Client: Which surface does my nanobody cover? Its target is a DUF995 domain-containing protein from Mesorhizobium.

Target sequence: MASVAPAHAESYSNLQSSGYKTSKLTRGASGSLGWYVSNGEKKFFCRMRATNAYVGKTGMVGFTSSGKQLSLDRKVYEQYAGGFDPSMPQLADLKAGRLNARSVGYCVPAK

Starting nanobody: EVQLVESGGGLVQAGGSLRLSCAASGFTRDVFFEGWYRQAPGKQRVVVASINSYGKTYYANSVKGRFTISRDNAKNTVYLQMNSLKPEDTAVYYCARVYFIGGGFTISWGQGTQVTVSS

Predicted complex (target, then binder):
């Protein structure tokens, strides 16, 4: 997929470094899964990238392009992906808004 | 259904290079990762390299620094650039795509392409 940001998009890294706070995982106005990111004056909605997440020590979920969460067999995933991925986020961290920038897509102004 | 077609295999002298291609057709976008796997005669098929939907790569220790996986989304094609080839790289190379259907993994395999590295 080509990485093309919409007009007026911000990067999550820029917002985070500027002291913006990240909400719990939610759906924006378009229904997309992501987070509101705000400093009290300006507010953005940052889309979650479609991705996978570990669940604790043994579990794993995947996300469809519509944001539907599906359980995955983590052993099978790791067998074919080449093993443990230390950069893989934890689902609990995604839900709480404790994010690595890799998990976040583009951010757009929100009302 | 995804169909995968490998190309680019062949006979090459040790130290040489090959570029494998895996063109995919049919169902094009969902949650997935893609990879290259190889199987030498009498051995198990093993992962060589993989790339997930956000570009995170994995390489088997035996190929790190010599092989590079990449993808061209416009062509729906995944490549394996193989440099500094050794006789022990001789194998049938398969590409695979892993994606979600019905709450589970689905794995589509290519038919394989032979790579033979002569001393």
């Amino acid at each position: 997929m080509a990485s093309v940001a919409p007009a007026h998009a911000e990067s999550y890294s820029n917002l985070q470094s500027s002291g913006y706070k990240t909400s719990k995982l939610t759906r924006g106005a378009s229904g997309s899964l992501g987070w509101y990111v705000s400093n009290g004056e300006k507010k953005f909605f940052c889309r979650m990238r479609a991705t996978n997440a570990y669940v604790g020590k043994t579990g794993m979920v995947g996300f469809t392009s519509s944001g539907k969460q599906l359980s995955l067999d983590r052993k099978v995933y790791e067998q074919y992906a080449g093993g443990f991925d230390p950069s893989m986020p934890q689902l609990a961290d995604l839900k709480a808004g404790r994010l690595n920038a890799r998990s976040v897509g583009y951010c757009v102004p929100a009302k | 259904e995804v169909q995968l077609v490998e190309s680019g295999g062949g006979l090459v002298q040790a130290g040489g290079s090959l570029r494998l291609s895996c063109a995919a057709s049919g169902f094009t976008r969902d949650v997935f990762f893609e990879g290259w796997y190889r199987q030498a005669p009498g051995k198990q098929r093993v992962v060589v390299a993989s790339i997930n939907s956000y570009g995170k790569t994995y390489y088997a220790n035996s190929v790190k620094g010599r092989f590079t996986i990449s993808r061209d989304n416009a062509k729906n094609t995944v490549y394996l650039q193989m440099n500094s080839l050794k006789p022990e790289d001789t194998a049938v190379y398969y590409c695979a795509r892993v994606y979600f259907i019905g709450g589970g993994f689905t794995i589509s395999w290519g038919q394989g392409t032979q790579v033979t590295v002569s001393s």

Consultant: It covers a target helix bearing Val76, Tyr77, Tyr80 and Ala81, the neighbouring strands around Gly62, Leu70 and Leu72, and nearby loops. Binder Phe33, Phe100 and Phe105 lie on this largely hydrophobic surface, while binder Tyr37, Ile107 and Trp109 surround target Tyr80. Numbering is sequential along each chain, with no antibody scheme. Every structure and outcome here is computed rather than measured.

Client: How does the candidate with binder edits p.Tyr58Leu + p.Phe100Leu + p.Gly103Val fare?

Consultant: It ties with the start in silico, so the start remains the current lead. Leu58 lacks the hydroxyl that bonds to the backbone of target Gly82 and rests on Ala81 instead. Leu100 keeps target Gly62 and Leu70 but loses Leu72, and binder position 103 stays peripheral.

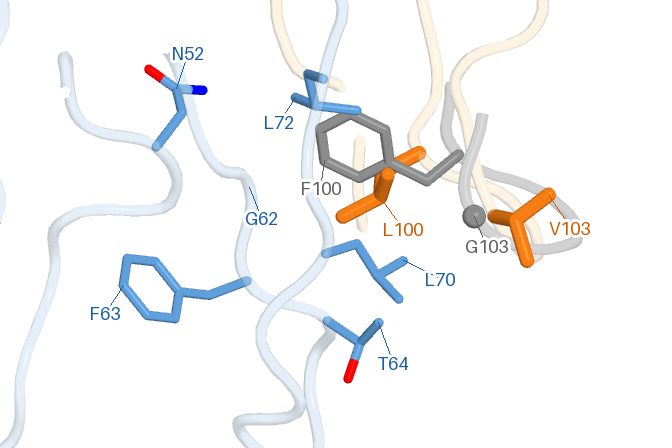
Edits p.Phe100Leu + p.Gly103Val near target Gly62, Leu70 and Leu72, with old side chains gray, new ones orange and target residues blue. Here and below, any dashes link polar atoms that lie close in one sampled model; only those that persist from model to model count as bonds in the text.

Client: What about p.Phe33Ile + p.Ser53Thr + p.Phe105Lys?

Consultant: It underperforms in silico, with no reliable placement. Binder Phe33 and Phe105 normally cover the target helix, while Ser53 has no steady partner. Putting lysine's charge on that hydrophobic patch is a plausible cost, though not isolated.

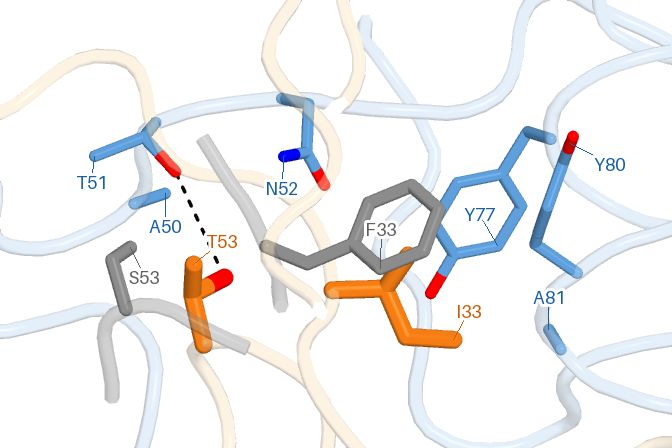
Edits p.Phe33Ile + p.Ser53Thr near target Thr51, Tyr77 and Tyr80.

Client: And p.Ser50Arg + p.Tyr54Pro + p.Lys56His, in CDR2?

Consultant: This candidate underperforms in silico, and its docking is uncertain. The original residues meet target Ala81, Ala50 and Ser87, respectively. Arginine may crowd the serine's hydrogen-bonding site, or proline may distort the loop.

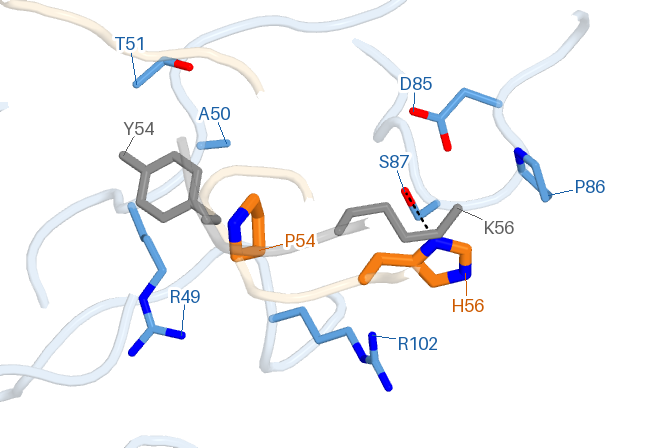
Edits p.Tyr54Pro + p.Lys56His beside target Ala50 and Ser87.

Client: What does p.Phe33Trp + p.Tyr54Leu + p.Phe100His do?

Consultant: In silico it underperforms, yielding no trustworthy complex. Tryptophan may be too bulky against the target helix, and histidine is more polar than the phenylalanine on target Leu70 and Leu72, but the effects cannot be separated.

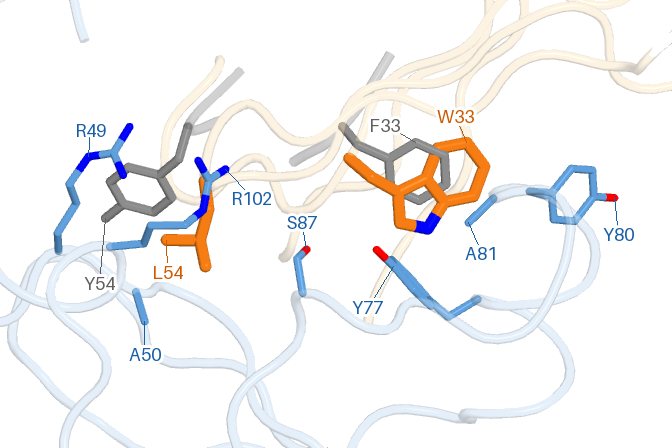
Edits p.Phe33Trp + p.Tyr54Leu with target Ala50, Tyr77 and Tyr80.

Client: And p.Arg29Val alone?

Consultant: It underperforms in silico and cannot be placed with confidence. Binder Arg29 has no steady target contact, so the contacts do not explain this.

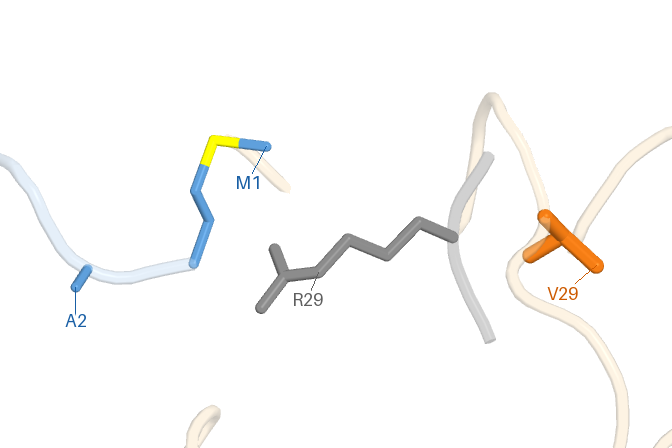
Edit p.Arg29Val laid onto the earlier pose, near target Met1 and Ala2.

Client: How about p.Val98Leu, in CDR3?

Consultant: It outperforms the start in silico and becomes the current lead. Valine has no steady contact, whereas leucine, one carbon larger, reaches target Leu72 and Tyr77, probably filling a hydrophobic gap. Binder Asp30 gains a hydrogen bond to target Ser65, and Phe32 meets target Thr51 and Phe63, although Phe100 leaves target Gly62 and Leu72.

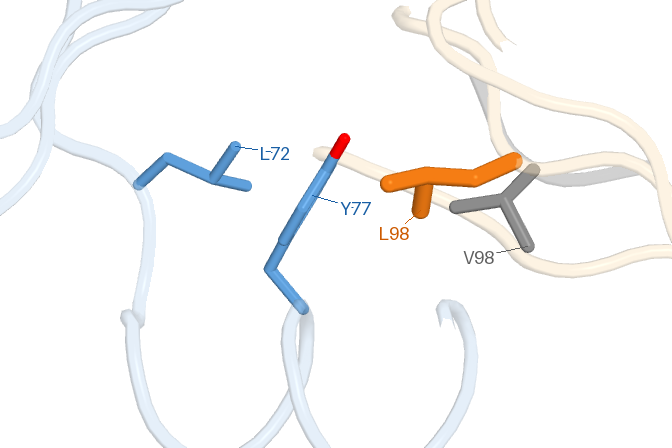
Edit p.Val98Leu beside target Leu72 and Tyr77.

Client: Building on that, what about p.Phe100Ile?

Consultant: The candidate draws level in silico and is not kept. Isoleucine touches target Thr64 and Leu70 just as phenylalanine does, suggesting that these contacts need no ring. A new salt bridge from binder Lys56 to target Asp85 brings no net gain.

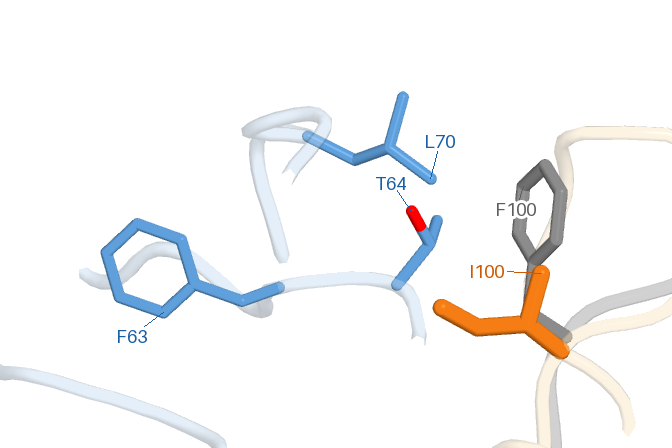
Edit p.Phe100Ile with target Phe63, Thr64 and Leu70.

Client: And p.Phe32Leu + p.Tyr54Ile + p.Lys56Gly?

Consultant: It outperforms by a wide margin in silico, and all three edits join Leu98 in the current lead. Leu32 keeps target Asn52 and trades Thr51, Gly62 and Phe63 for Leu72 and Tyr77. Ile54 retains target Arg49 and Arg102, adding Ala50, Ser87 and a backbone hydrogen bond to Arg102. Gly56 only grazes target Ser87, where lysine rests.

Binder Asn52 now hydrogen-bonds to target Asp85 and Ser87, and the backbone of binder Val31 to target Thr51. Smaller side chains may let both loops settle closer, though no single edit can take the credit.

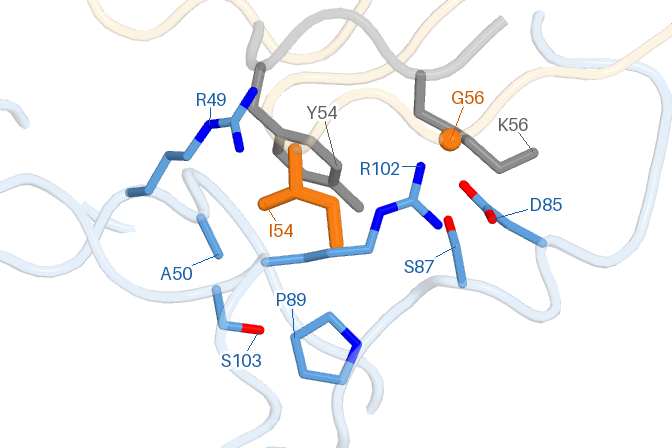
Edits p.Tyr54Ile + p.Lys56Gly among target Arg49, Ala50, Ser87 and Arg102.

Client: What happens with p.Leu32Asp + p.Phe33Asp + p.Gly103Arg?

Consultant: It underperforms heavily in silico, with no dependable binding mode. Binder Leu32 and Phe33 cover target Leu72 and the helix. Burying carboxylates there would probably strip them of water with little compensation.

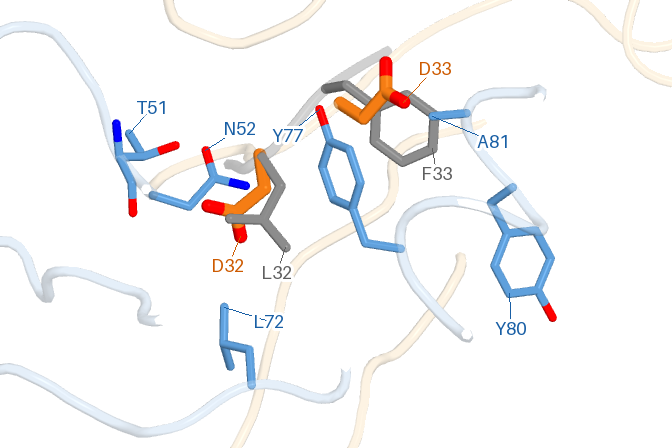
Edits p.Leu32Asp + p.Phe33Asp laid onto the earlier pose, near target Leu72, Tyr77 and Tyr80.

Client: And p.Arg29Asn + p.Asp30Gln + p.Tyr58Val?

Consultant: It matches the current lead in silico without replacing it. Gln30 moves aspartate's hydrogen bond from the backbone of target Ser65 to that of Phe63. Val58 keeps target Gly82 and adds Asp85, while Asn29 has no steady partner. These look like even trades.

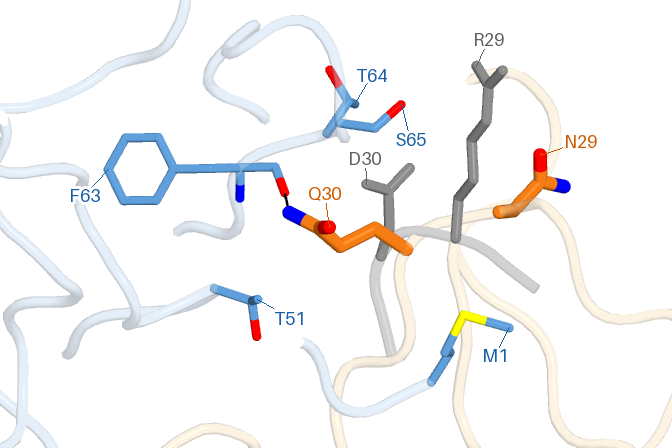
Edits p.Arg29Asn + p.Asp30Gln near target Phe63, Thr64 and Ser65.

Client: How does p.Asp30Glu + p.Leu98Ile + p.Ile107Thr do?

Consultant: This one underperforms by far in silico. Glu30 loses target Thr64 and the bond to Ser65, and Ile98, branching nearer the backbone, shifts from target Tyr77 to Tyr80. Thr107 adds a hydrogen bond to target Tyr80, but binder Ser50 loses its bond to Ala81. The losses apparently outweigh the gain.

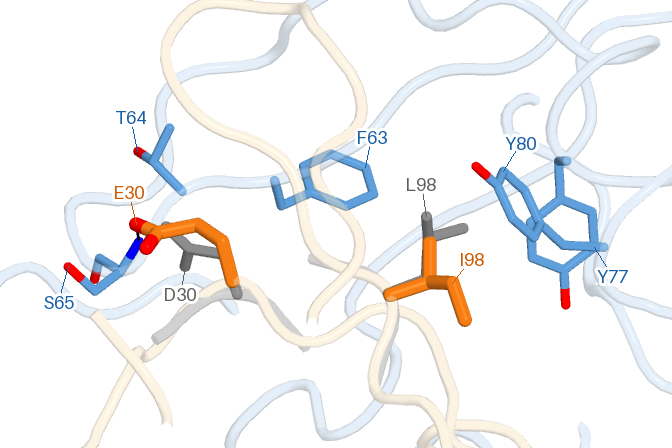
Edits p.Asp30Glu + p.Leu98Ile with target Ser65, Tyr77 and Tyr80.

Client: What about p.Phe100Ser?

Consultant: Performance is about unchanged in silico, so the current lead stays. Phenylalanine spans target Gly62 to Thr64, Leu70 and Leu72, while serine merely brushes Thr64 and Ser65. Either the ring contributes less than its footprint suggests, or new contacts, such as binder Val47 on target Gly82, compensate.

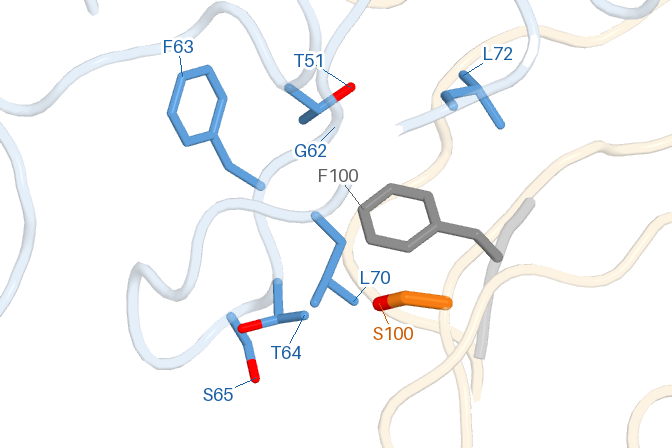
Edit p.Phe100Ser near target Gly62, Thr64, Leu70 and Leu72.

Client: And p.Arg29Thr?

Consultant: It is on a par in silico and is left behind. Both side chains only skim target Ser65, so little changes at the interface.

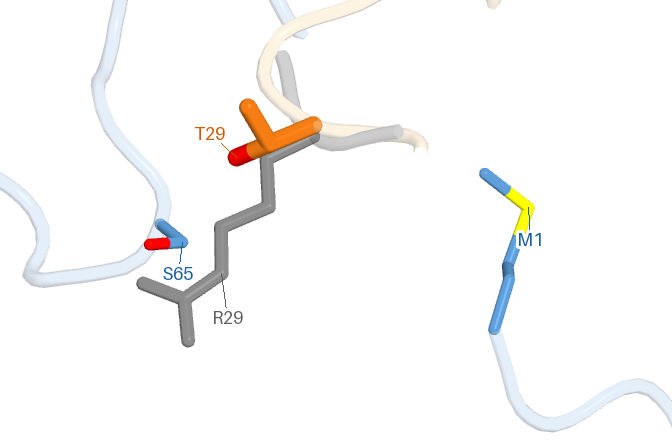
Edit p.Arg29Thr beside target Met1 and Ser65.

Client: What of p.Asp30Gly + p.Phe100Val + p.Ile107Val?

Consultant: In silico it ties, leaving the current lead in place. Gly30 gives up target Thr64 and Ser65, Val100 retains only target Leu72, and Val107 still touches target Tyr80. Neither the bond from binder position 30 nor the ring at 100 seems essential.

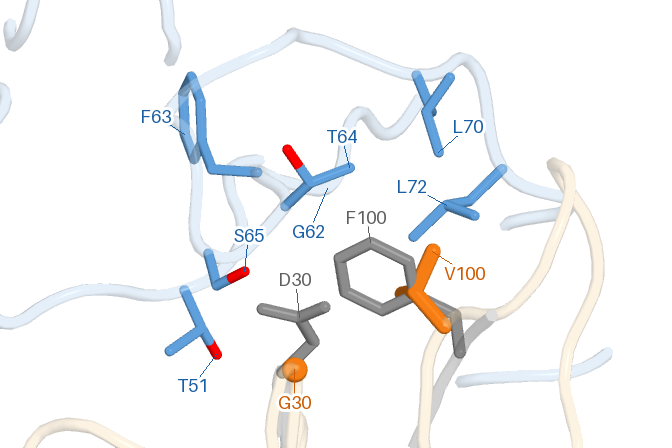
Edits p.Asp30Gly + p.Phe100Val with target Thr64, Ser65 and Leu72.

Client: And p.Asn52Arg + p.Gly103Ile + p.Ile107Val?

Consultant: The candidate underperforms sharply in silico. Binder Arg52 forms a salt bridge with target Asp85 in place of asparagine's hydrogen bonds to Asp85 and Ser87, and binder Val31 and Ser53 lose bonds to target Thr51. Ile103 stays peripheral and Val107 is tolerated in the previous candidate, so the likeliest cause is the long arginine displacing the loops.

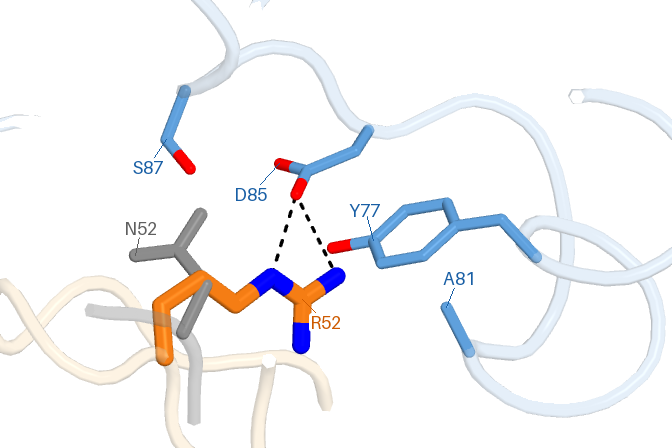
Edit p.Asn52Arg near target Asp85 and Ser87.

Client: How about p.Asp30Phe + p.Leu32Ile + p.Phe100Asn?

Consultant: It underperforms in silico. Phe30 cannot hydrogen-bond to target Ser65, Ile32 loses target Leu72, and Asn100 keeps only that leucine. Binder Val31 also loses its bond to target Thr51. Since positions 30 and 100 tolerate other edits, the altered branching at 32 is a suspect, though unproven.

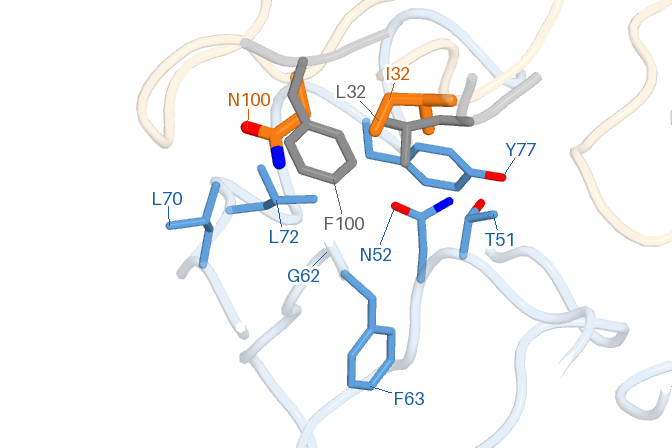
Edits p.Leu32Ile + p.Phe100Asn among target Asn52, Leu72 and Tyr77.

Client: And p.Asp30Asn + p.Phe33Leu + p.Gly103Asp?

Consultant: It outperforms in silico and becomes the current lead. Where glycine hardly meets the target, Asp103 forms a salt bridge with target Lys68. Asn30 keeps the bond to the backbone of target Ser65 and adds one to its side chain. Leu33 covers target Tyr77, Tyr80 and Ala81 as phenylalanine does. The new polar pairings may explain the gain, but none is isolated.

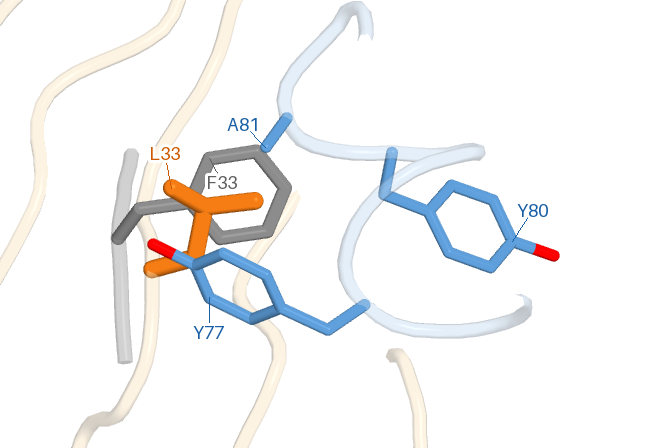
Edit p.Phe33Leu beside target Tyr77, Tyr80 and Ala81.

Client: What does p.Leu33Phe + p.Gly56Leu + p.Phe100Trp give?

Consultant: In silico it underperforms by a large margin. Phe33 keeps the helix contacts, Leu56 reaches target Pro86 and Ser87, and Trp100 adds target Leu72 and a hydrogen bond to target Asn52. Yet binder Asn30 loses target Thr64 and Ser65. Since glycine at 30 is tolerated earlier, that loss may signal a broader misfit from the added bulk.

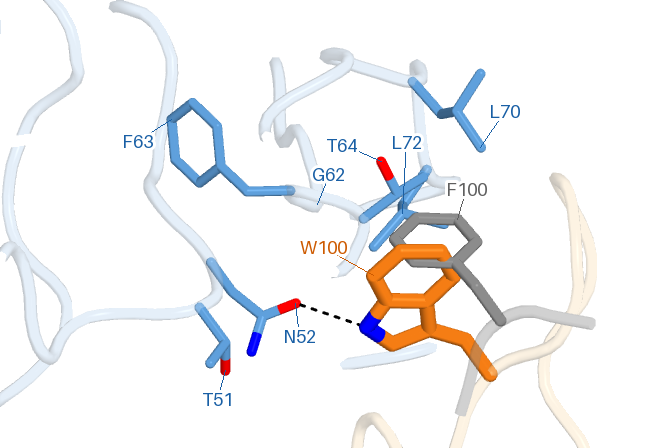
Edit p.Phe100Trp among target Asn52, Phe63, Leu70 and Leu72.

Client: And p.Ser50Lys + p.Gly56Ala + p.Asp103Glu?

Consultant: This candidate underperforms in silico. Lys50 preserves the bond to target Ala81, and Ala56 remains marginal. Glu103 lies against target Ser71 instead of pairing with Lys68, and binder Asn30 again loses its contacts. Side-chain length may matter at 103 as well as charge.

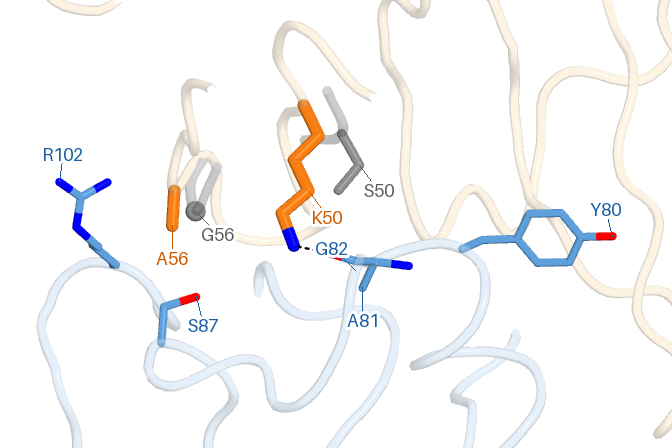
Edits p.Ser50Lys + p.Gly56Ala near target Ala81, Ser87 and Arg102.

Client: Which design comes out best overall?

Consultant: The one carrying p.Asp30Asn + p.Phe32Leu + p.Phe33Leu + p.Tyr54Ile + p.Lys56Gly + p.Val98Leu + p.Gly103Asp. It far outperforms the start in silico, with a confidently predicted interface.

Final nanobody: EVQLVESGGGLVQAGGSLRLSCAASGFTRNVLLEGWYRQAPGKQRVVVASINSIGGTYYANSVKGRFTISRDNAKNTVYLQMNSLKPEDTAVYYCARLYFIGDGFTISWGQGTQVTVSS

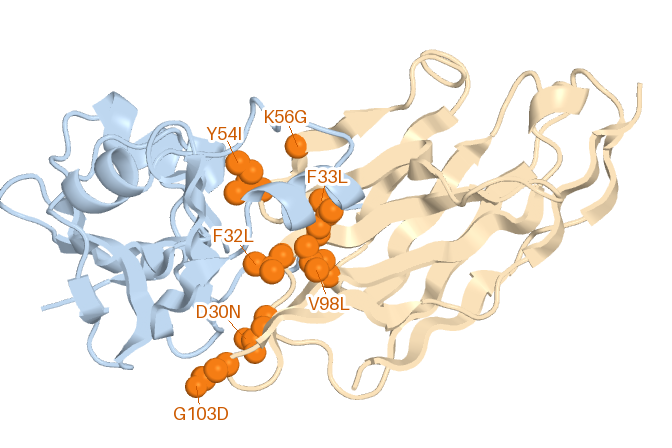
The whole final complex, with the target pale blue, the binder pale orange and side chains that differ from the start as orange spheres.

Client: So what does this target want from a binder?

Consultant: The predictions favor moderately sized hydrophobic side chains over target Leu72 and the helix: leucines at binder positions 32, 33 and 98, with only Leu98 shown to help alone. Binder Phe105 completes that cover, and Tyr37, Ile107 and Trp109 enclose target Tyr80.

Around this core, they favor a compact CDR2 with Ile54 and Gly56, and short polar partners: binder Asn52 for target Asp85 and Ser87, Ser50 for target Ala81, Asn30 for target Ser65, and Asp103 for target Lys68. Binder position 100 accepts several smaller residues despite its broad footprint.

They disfavor combinations that put charge at binder positions 32, 33 or 105, add bulk at 52 or at 56 and 100 together, or swap leucine for isoleucine at 32 or 98. A new contact is worth judging by what the neighbouring loops lose along with it.